# Mutations in a minibinder against an ArnR1-like winged helix-turn-helix protein

A site made largely of loops asks a binder to pair with exposed backbone, cover small nonpolar patches and accommodate nearby charges all at once. Here that problem was posed by an ArnR1-like winged helix-turn-helix domain-containing protein from a Candidatus Woesearchaeota archaeon, in which glycines and prolines lay among basic side chains. All structures and binding effects described below were inferred by computation rather than observed.

Target sequence, possibly a single domain of the protein: MKEAFKATILEFLLKKNCIGGAHTPLDRVKSCIELHSKQDKKEFEQALDELVKENWVISASKRTGKGTDTHLSLNPRTLNQISEYLRTH

Starting minibinder, 86 residues: SSAYERQIRMSMGVLSEPSRRRLMREFRRLARRISDPRELAREMRRRVKRQVEREIKDEEDEYFDEPMFFRLLDEVLDEYVRELLQ

In silico complex, binder last:
């Protein structure tokens, strides 16, 4: 399940071209993934934490309209690793 | 080489696919004419900046972080330069 969330996050960011300076709100990523149970939410957070720790996903606070929220982007330096991961999952 | 070219191309993800393809053709052309890798990286950065200015008419803080964009592009270009100098 955690590996499925990692793949889903990466595929979403790739489809939206959220790479480098192009980013999207974390809440938008969450809304496209059905996180209904406490366990799903926990596994999603673990999957995201792993992607950030591996430096595949850049997580940054951004000021937008009503305040500050978390935005995600893919690290272009790790795109070959991301592609290989997605090919095998 | 081709691994670095892919990283450079993908770091321009905010730009349209035709723009990315054109800029990569320009990069290859420049690489044949400019023997100094640092000059090549600087010229490529300048061309990317001009294209960003054309395609990204207004700076949108919500979806595009220009300082981060160029920081990450510069990291890829600097790595390319180090590889060529070694």
């Amino acid at each position: 399940m955690k590996e499925a969330f990692k793949a889903t996050i990466l595929e979403f960011l790739l489809k939206k071209n959220c790479i480098g300076g192009a980013h999207t709100p974390l809440d938008r990523v969450k809304s496209c993934i059905e996180l209904h149970s406490k366990q799903d939410k926990k596994e999603f957070e673990q999957a995201l934490d792993e992607l950030v720790k591996e430096n595949w996903v850049i997580s940054a606070s951004k000021r937008t309209g009503k305040g500050t929220d978390t935005h995600l982007s893919l690290n272009p330096r790790t795109l070959n690793q991301i592609s290989e991961y997605l090919r095998t999952h | 080489s081709s691994a670095y070219e892919r990283q450079i191309r993908m770091s321009m993800g905010v730009l349209s696919e035709p723009s990315r393809r054109r800029l990569m053709r320009e990069f290859r052309r420049l690489a044949r004419r400019i023997s100094d890798p640092r000059e090549l990286a600087r010229e490529m950065r300048r061309r990317v900046k001009r294209q960003v200015e054309r395609e990204i008419k207004d700076e949108e803080d919500e979806y595009f972080d220009e300082p981060m964009f160029f920081r990450l592009l510069d990291e890829v270009l600097d790595e390319y330069v180090r590889e060529l100098l070694q």

In the starting model, binder Tyr63 and Asp65 formed backbone-to-backbone hydrogen bonds with target His23 and Gly21, respectively, and Phe64 between them rested on target Gly21. From binder helix 5, Met68 and Leu72 covered the patch around target Gly20, Gly21 and Ile58, while Glu75, Val76 and Glu79 met target Arg77. In binder helix 1, Arg6 hydrogen-bonded to target Asn80 and Ser83, and Met10 lay against target Leu79. Each design was made from, and compared with, the best one so far, termed the baseline.

(1) Applied to the starting binder, aspartate in place of Arg71 was predicted to be neutral for binding. Neither side chain made a lasting contact with the target from this position in helix 5. An added negative charge might seem suited to a basic site, but this one had no partner there, which probably explained its lack of effect. The starting design remained the baseline.

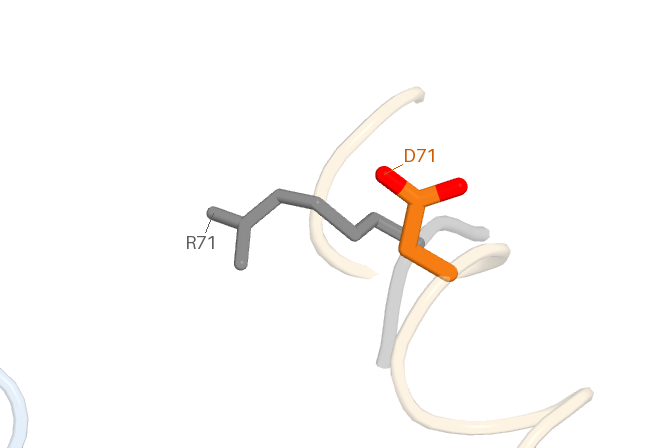
Aspartate (orange) in place of binder Arg71 (gray), with no target residue, otherwise blue in close-ups, near enough to be drawn. These views use one predicted model apiece and draw its polar contacts as dashes; some don't hold up in repeat predictions, and the text doesn't count them.

(2) When histidine in place of Tyr63 and leucine in place of Phe64 were introduced, the computed verdict was severe impairment. Besides its backbone pairing with target His23, Tyr63 at the end of helix 4 had leaned on target Pro25 and hydrogen-bonded to target Arg28. Phe64, in the following loop, had covered target Gly21. The mutant could not be placed reliably on the target. Histidine lacks the reach of tyrosine and leucine lacks the flat face of phenylalanine, so either mutation could have been responsible. Neither was kept.

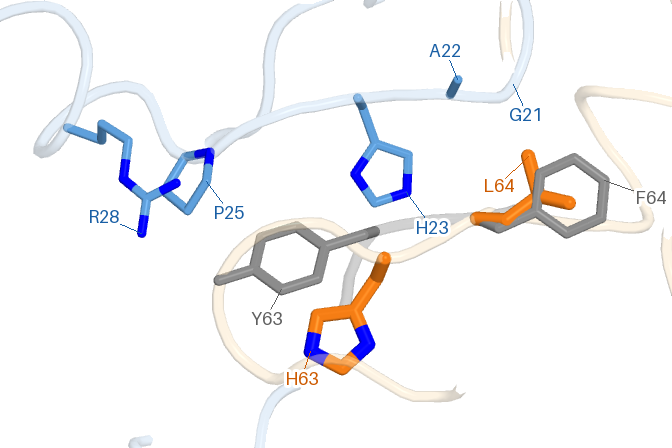
Histidine and leucine in place of binder Tyr63 and Phe64, with target Gly21, Ala22, His23, Pro25 and Arg28.

(3) Glutamine in place of Phe64 was assessed, and the binder was predicted to underperform the baseline by a wide margin. No dependable binding mode emerged, and this time the loss could be assigned to position 64 alone. Because glycine has no side chain, target Gly21 leaves flat backbone open to an aromatic ring. A flexible, polar glutamine was presumably a poor cover for that surface, and Phe64 was retained.

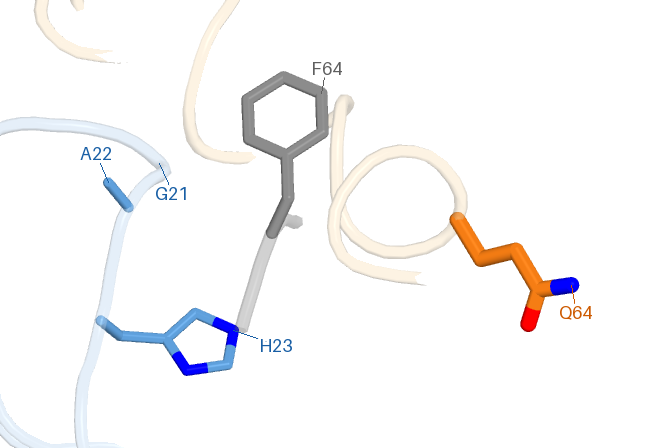
Glutamine in place of binder Phe64, laid onto the earlier design's pose beside target Gly21, Ala22 and His23.

(4) Leucine in place of Phe70 pushed predicted binding upward. This helix 5 position had no persistent contact with the target before or after, so the contacts did not explain the gain. Leucine is smaller and generally favors helices more than phenylalanine does, and it may have helped the binder settle the helix that faced the target. This design became the baseline.

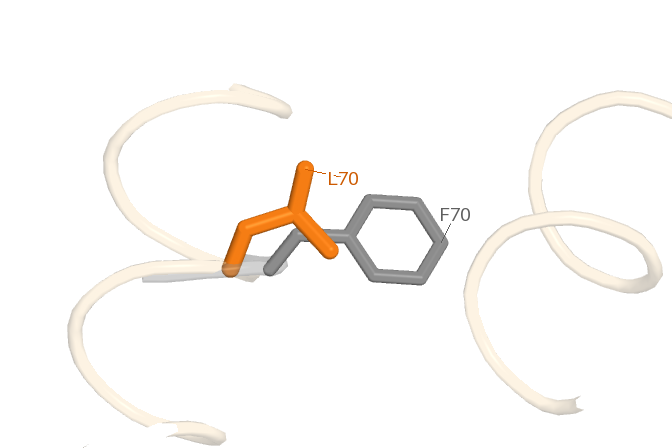
Leucine in place of binder Phe70, with no target residue close enough to be shown.

(5) Carrying leucine in place of Ile8 and glutamate in place of Leu72, the design was expected to be a much weaker binder than the baseline. Ile8, in helix 1, had not steadily engaged the target, whereas Leu72 had nestled against target Gly20, Ile58 and Pro76. The mutant had no well-defined position on the target. Burying a carboxylate against a nonpolar patch is costly unless polar partners compensate, which made Glu72 the likelier cause, although it was not tested alone. Both mutations were set aside.

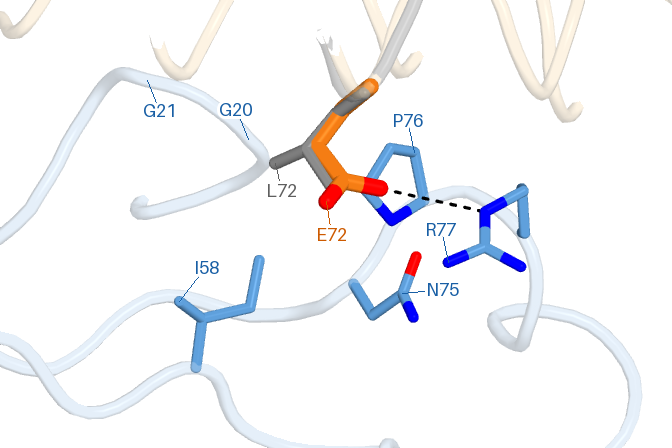
Glutamate in place of binder Leu72, with target Gly20, Gly21, Ile58, Asn75, Pro76 and Arg77.

(6) Applied to the same baseline, isoleucine in place of Asp58 and glutamate in place of Leu72 were predicted to be strongly detrimental to binding. Binder Asp58 sat in a loop without a stable target contact, so Leu72 was again the only interface residue replaced. The modelled complex was too uncertain for new contacts to be read. A similar loss with a different companion mutation strengthened the inference that this baseline tolerated Glu72 poorly, and the design was dropped.

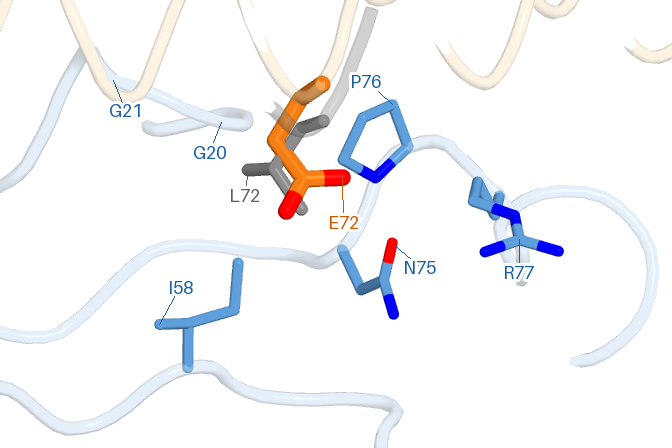
Glutamate in place of binder Leu72, shown among target residues including Gly20, Ile58 and Pro76.

(7) When proline in place of Ala3 and glutamate in place of Leu72 were introduced, the predicted result was a large impairment. Ala3, near the start of helix 1, had only grazed target Asn80, while Leu72 had covered the nonpolar patch at target Ile58 and Pro76. No trustworthy arrangement of the two chains was found. The result resembled those of the preceding Glu72 designs and so revealed little about the proline itself. The baseline was unchanged.

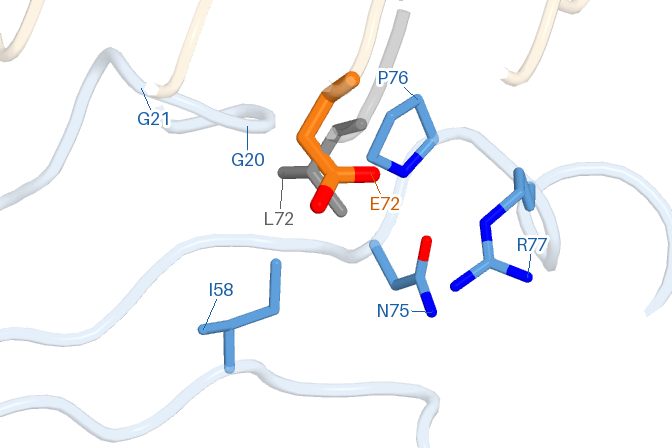
Glutamate in place of binder Leu72, near target Gly20, Gly21, Ile58 and Asn75 to Arg77.

(8) Glutamine in place of Leu72 and phenylalanine in place of Glu75 were assessed together, and in the prediction the binder fell far below the baseline. Both original residues had faced the target from helix 5, with Leu72 on the nonpolar patch and Glu75 alongside target Arg77. The mutant's placement was unresolved. Glutamine brought an uncharged but polar group to the patch, and phenylalanine removed a negative charge beside the arginine. Either could have contributed, and neither was carried forward.

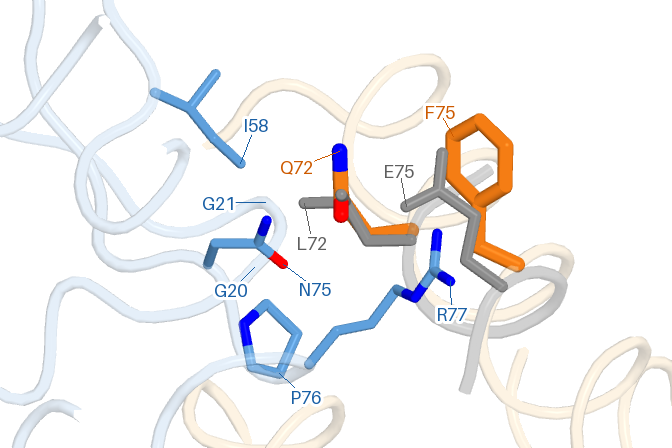
Glutamine and phenylalanine in place of binder Leu72 and Glu75, with target residues including Gly20, Ile58, Pro76 and Arg77.

(9) Leucine in place of Gly13, combined with serine in place of Phe64, pushed modelled binding sharply downward. Gly13, in the loop after helix 1, had made a backbone hydrogen bond to target Asn17, and Phe64 had lain over target Gly21. No convincing complex was obtained. Serine was probably too small and polar to stand in for the ring, in keeping with design 3. Leucine may also have strained the loop, since glycine permits backbone angles that other residues resist. The pair was discarded.

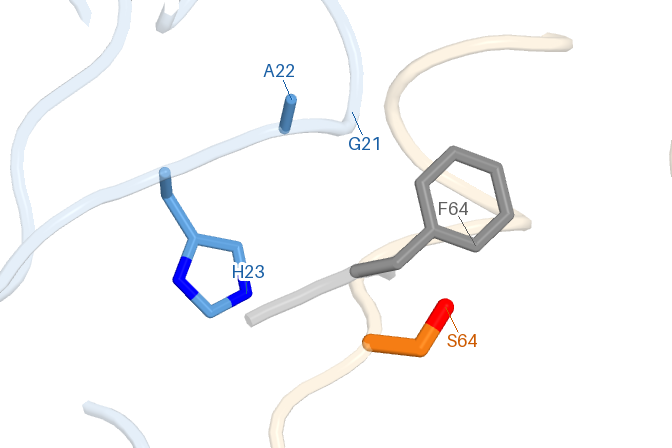
Serine in place of binder Phe64, superimposed on the earlier design's pose with target Gly21, Ala22 and His23.

(10) Carrying asparagine in place of Asp65 and lysine in place of Leu72, the design was predicted to bind far more weakly than the baseline. The binder's loop residue Asp65 had paired with the backbone of target Gly21, and had both touched target Lys62 and formed a salt bridge with it. The mutant's contacts could not be established. Asparagine could in principle keep the backbone bond but not the salt bridge, and lysine would bring positive charge to a nonpolar patch beside target Arg77. These possible costs were not separated, and the baseline stood.

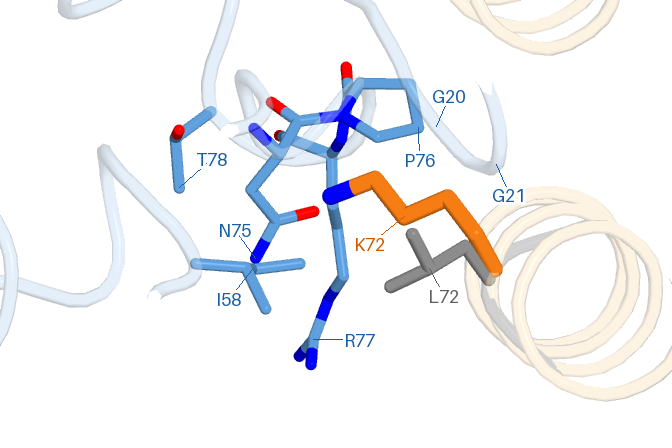
Lysine in place of binder Leu72, laid onto the earlier design's pose near target Gly20, Ile58, Pro76, Arg77 and their neighbors.

(11) Applied to the baseline, proline in place of Ala3 and serine in place of Asp36 were predicted to be highly beneficial for binding. Where Ala3 had merely brushed target Asn80, Pro3 made a backbone hydrogen bond to it, and binder Gln7 gained a hydrogen bond to the same asparagine. In exchange, binder Arg6 lost its hydrogen bond to target Ser83, Gln7 lost its bond to the backbone of target Arg77, and binder Ser11 left target Pro76. Proline suits the first turn of a helix and may have settled helix 1 against Asn80. Loop position 36 had no steady target contact in either form, but an indirect contribution could not be excluded. Both mutations entered the baseline.

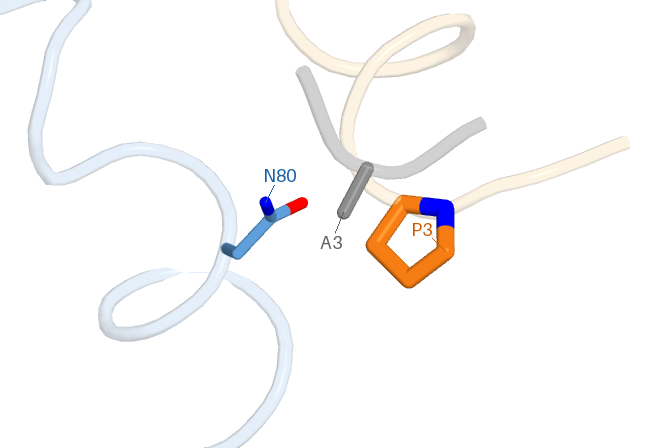
Proline in place of binder Ala3, beside target Asn80.

(12) When methionine in place of Phe64 was introduced, the computed verdict was a major impairment. In this baseline the ring had spanned target Gly21 and Ala22, and without it the binder could not be positioned with any certainty. Methionine is nonpolar and fairly large, so hydrophobicity alone appeared insufficient. Together with the glutamine, leucine and serine designs, this suggested a need for a rigid, flat side chain against the target loop. Phe64 stayed.

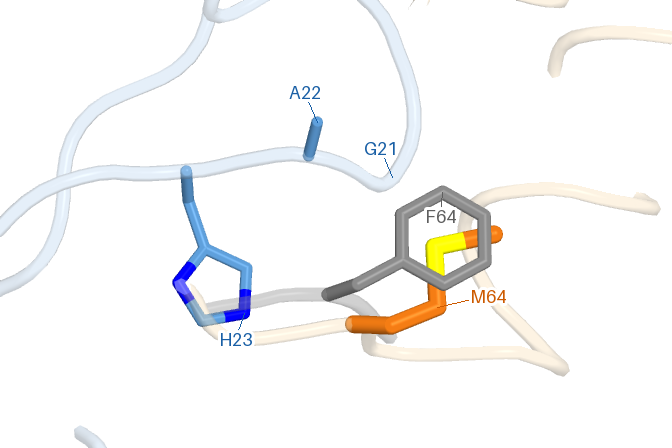
Methionine in place of binder Phe64, with target Gly21, Ala22 and His23.

(13) Leucine in place of Ile8 and glycine in place of Asp58 were assessed, and the binder was predicted to outperform the baseline. Neither position held a consistent contact with the target before or after. Elsewhere, binder Arg6 regained its hydrogen bond to target Ser83, and binder Asp65 came to rest against target Gly21. The benefit was therefore probably indirect. Leucine fits a helix better than the beta-branched isoleucine does, and glycine can relax a loop, but their shares of the gain were unknown. This design became the baseline.

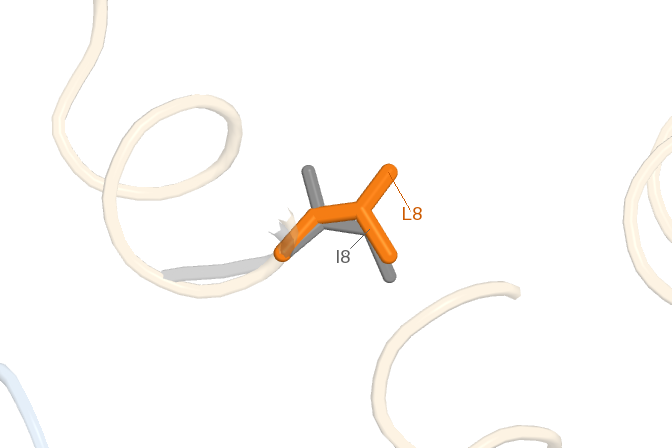
Leucine in place of binder Ile8, with no target residue within drawing distance.

(14) Glutamate in place of Leu72, together with aspartate in place of Glu79, pushed predicted binding downward. The loss was smaller than in the earlier Glu72 designs, and the interface could now be read. Glu72 lay against target Gly20 and Pro76, as leucine had, and Asp79, further along helix 5, preserved the salt bridge to target Arg77. The carboxylate at position 72 thus seemed to occupy a nonpolar site without a compensating partner, although the shorter side chain at 79 may also have mattered. The design was not adopted.

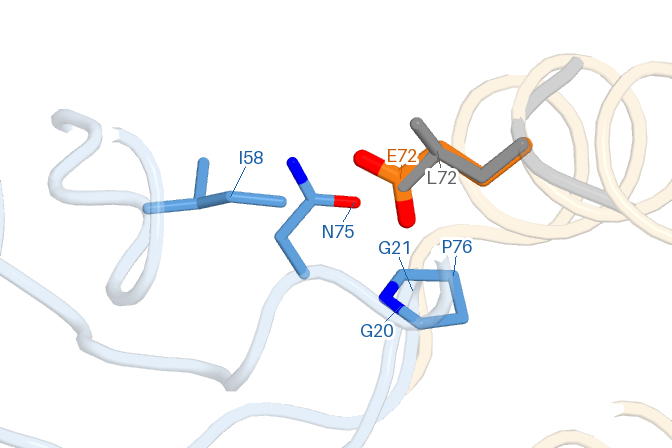
Glutamate in place of binder Leu72, with target Gly20, Gly21, Ile58, Asn75 and Pro76.

(15) Carrying methionine in place of Leu70 and glutamate in place of Leu72, the design was expected to be a weaker binder than the baseline. Position 70 still had no regular contact with the target. Glu72 touched target Gly20 and Pro76 and this time formed a salt bridge with target Arg77, while binder Met68 gained contact with target Gly20. The salt bridge evidently did not guarantee a gain. It may have repaid only part of the cost of burying the charge, or methionine may have undone the benefit of Leu70 seen in design 4. The baseline was retained.

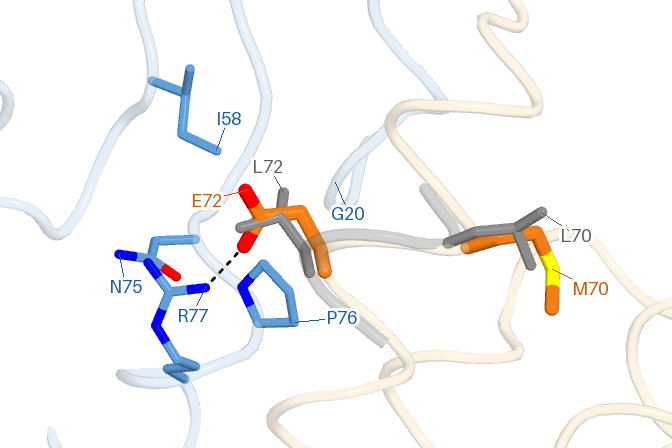
Methionine and glutamate in place of binder Leu70 and Leu72, with target Gly20, Ile58, Asn75, Pro76 and Arg77.

(16) Applied to the baseline, glutamate in place of Leu72 and alanine in place of Val81 were predicted to be beneficial for binding. Glu72 now reached target Ile58 as well as Gly20 and Pro76, and engaged target Arg77 through both a salt bridge and a backbone hydrogen bond. Binder Met68 and Phe69 gained contact with target Gly20 and Gly21, respectively, while binder Glu79 lost its salt bridge to Arg77. Neither Val81 nor Ala81 steadily touched the target. The smaller alanine may have let helix 5 shift until the glutamate was both well packed and well paired, but neither mutation was tested alone. Both were kept.

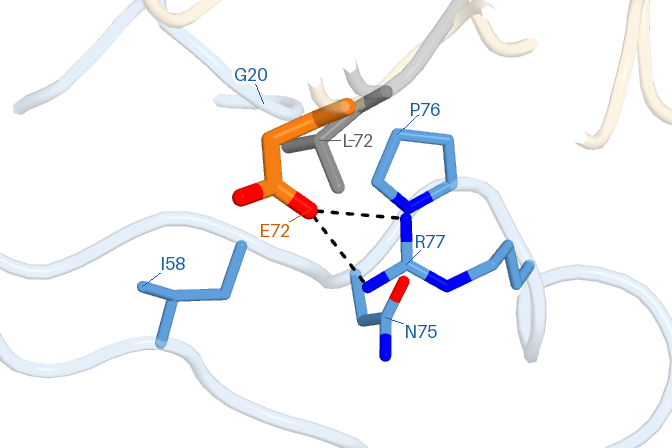
Glutamate in place of binder Leu72, among target Gly20, Ile58, Asn75, Pro76 and Arg77.

Design 16 was the best overall. Its interface was modelled with confidence, and it was predicted to bind far better than the starting binder, from which it differed by Pro3, Leu8, Ser36, Gly58, Leu70, Glu72 and Ala81.

Final sequence: SSPYERQLRMSMGVLSEPSRRRLMREFRRLARRISSPRELAREMRRRVKRQVEREIKGEEDEYFDEPMFLRELDEVLDEYARELLQ

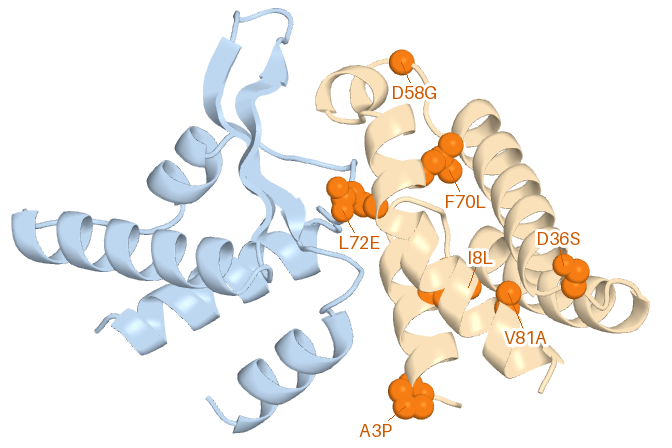
The whole final complex, with the target in pale blue, the binder in pale orange and side chains that differ from the start as orange spheres.

Taken together, the predictions favored a binder that followed the target's Gly20 to His23 loop closely. Binder Tyr63 and Asp65 supplied the backbone pairing, with an aromatic hydrogen-bonding side chain for target Pro25 and Arg28 and an acidic one for target Lys62, although neither was mutated alone. The clearest preference was for phenylalanine at binder position 64, over target Gly21 and Ala22, and the nonpolar Met68 and Phe69 extended that cover. In helix 1, the favored arrangement had Pro3, Arg6 and Gln7 gathered around target Asn80, with Met10 on target Leu79.

At binder position 72, leucine was the more forgiving choice for target Gly20, Ile58 and Pro76. Glutamate was favored only alongside Ala81 and the earlier gains, where it filled the same patch and also bonded to target Arg77, with binder Glu75 and Val76 flanking that arginine. The predictions disfavored nonaromatic replacements for Phe64, as well as the designs that put glutamine, lysine or an incompletely paired glutamate at position 72. They also rewarded some mutations away from the interface, most clearly Leu70, suggesting that a contact residue is best judged together with the scaffold that holds it.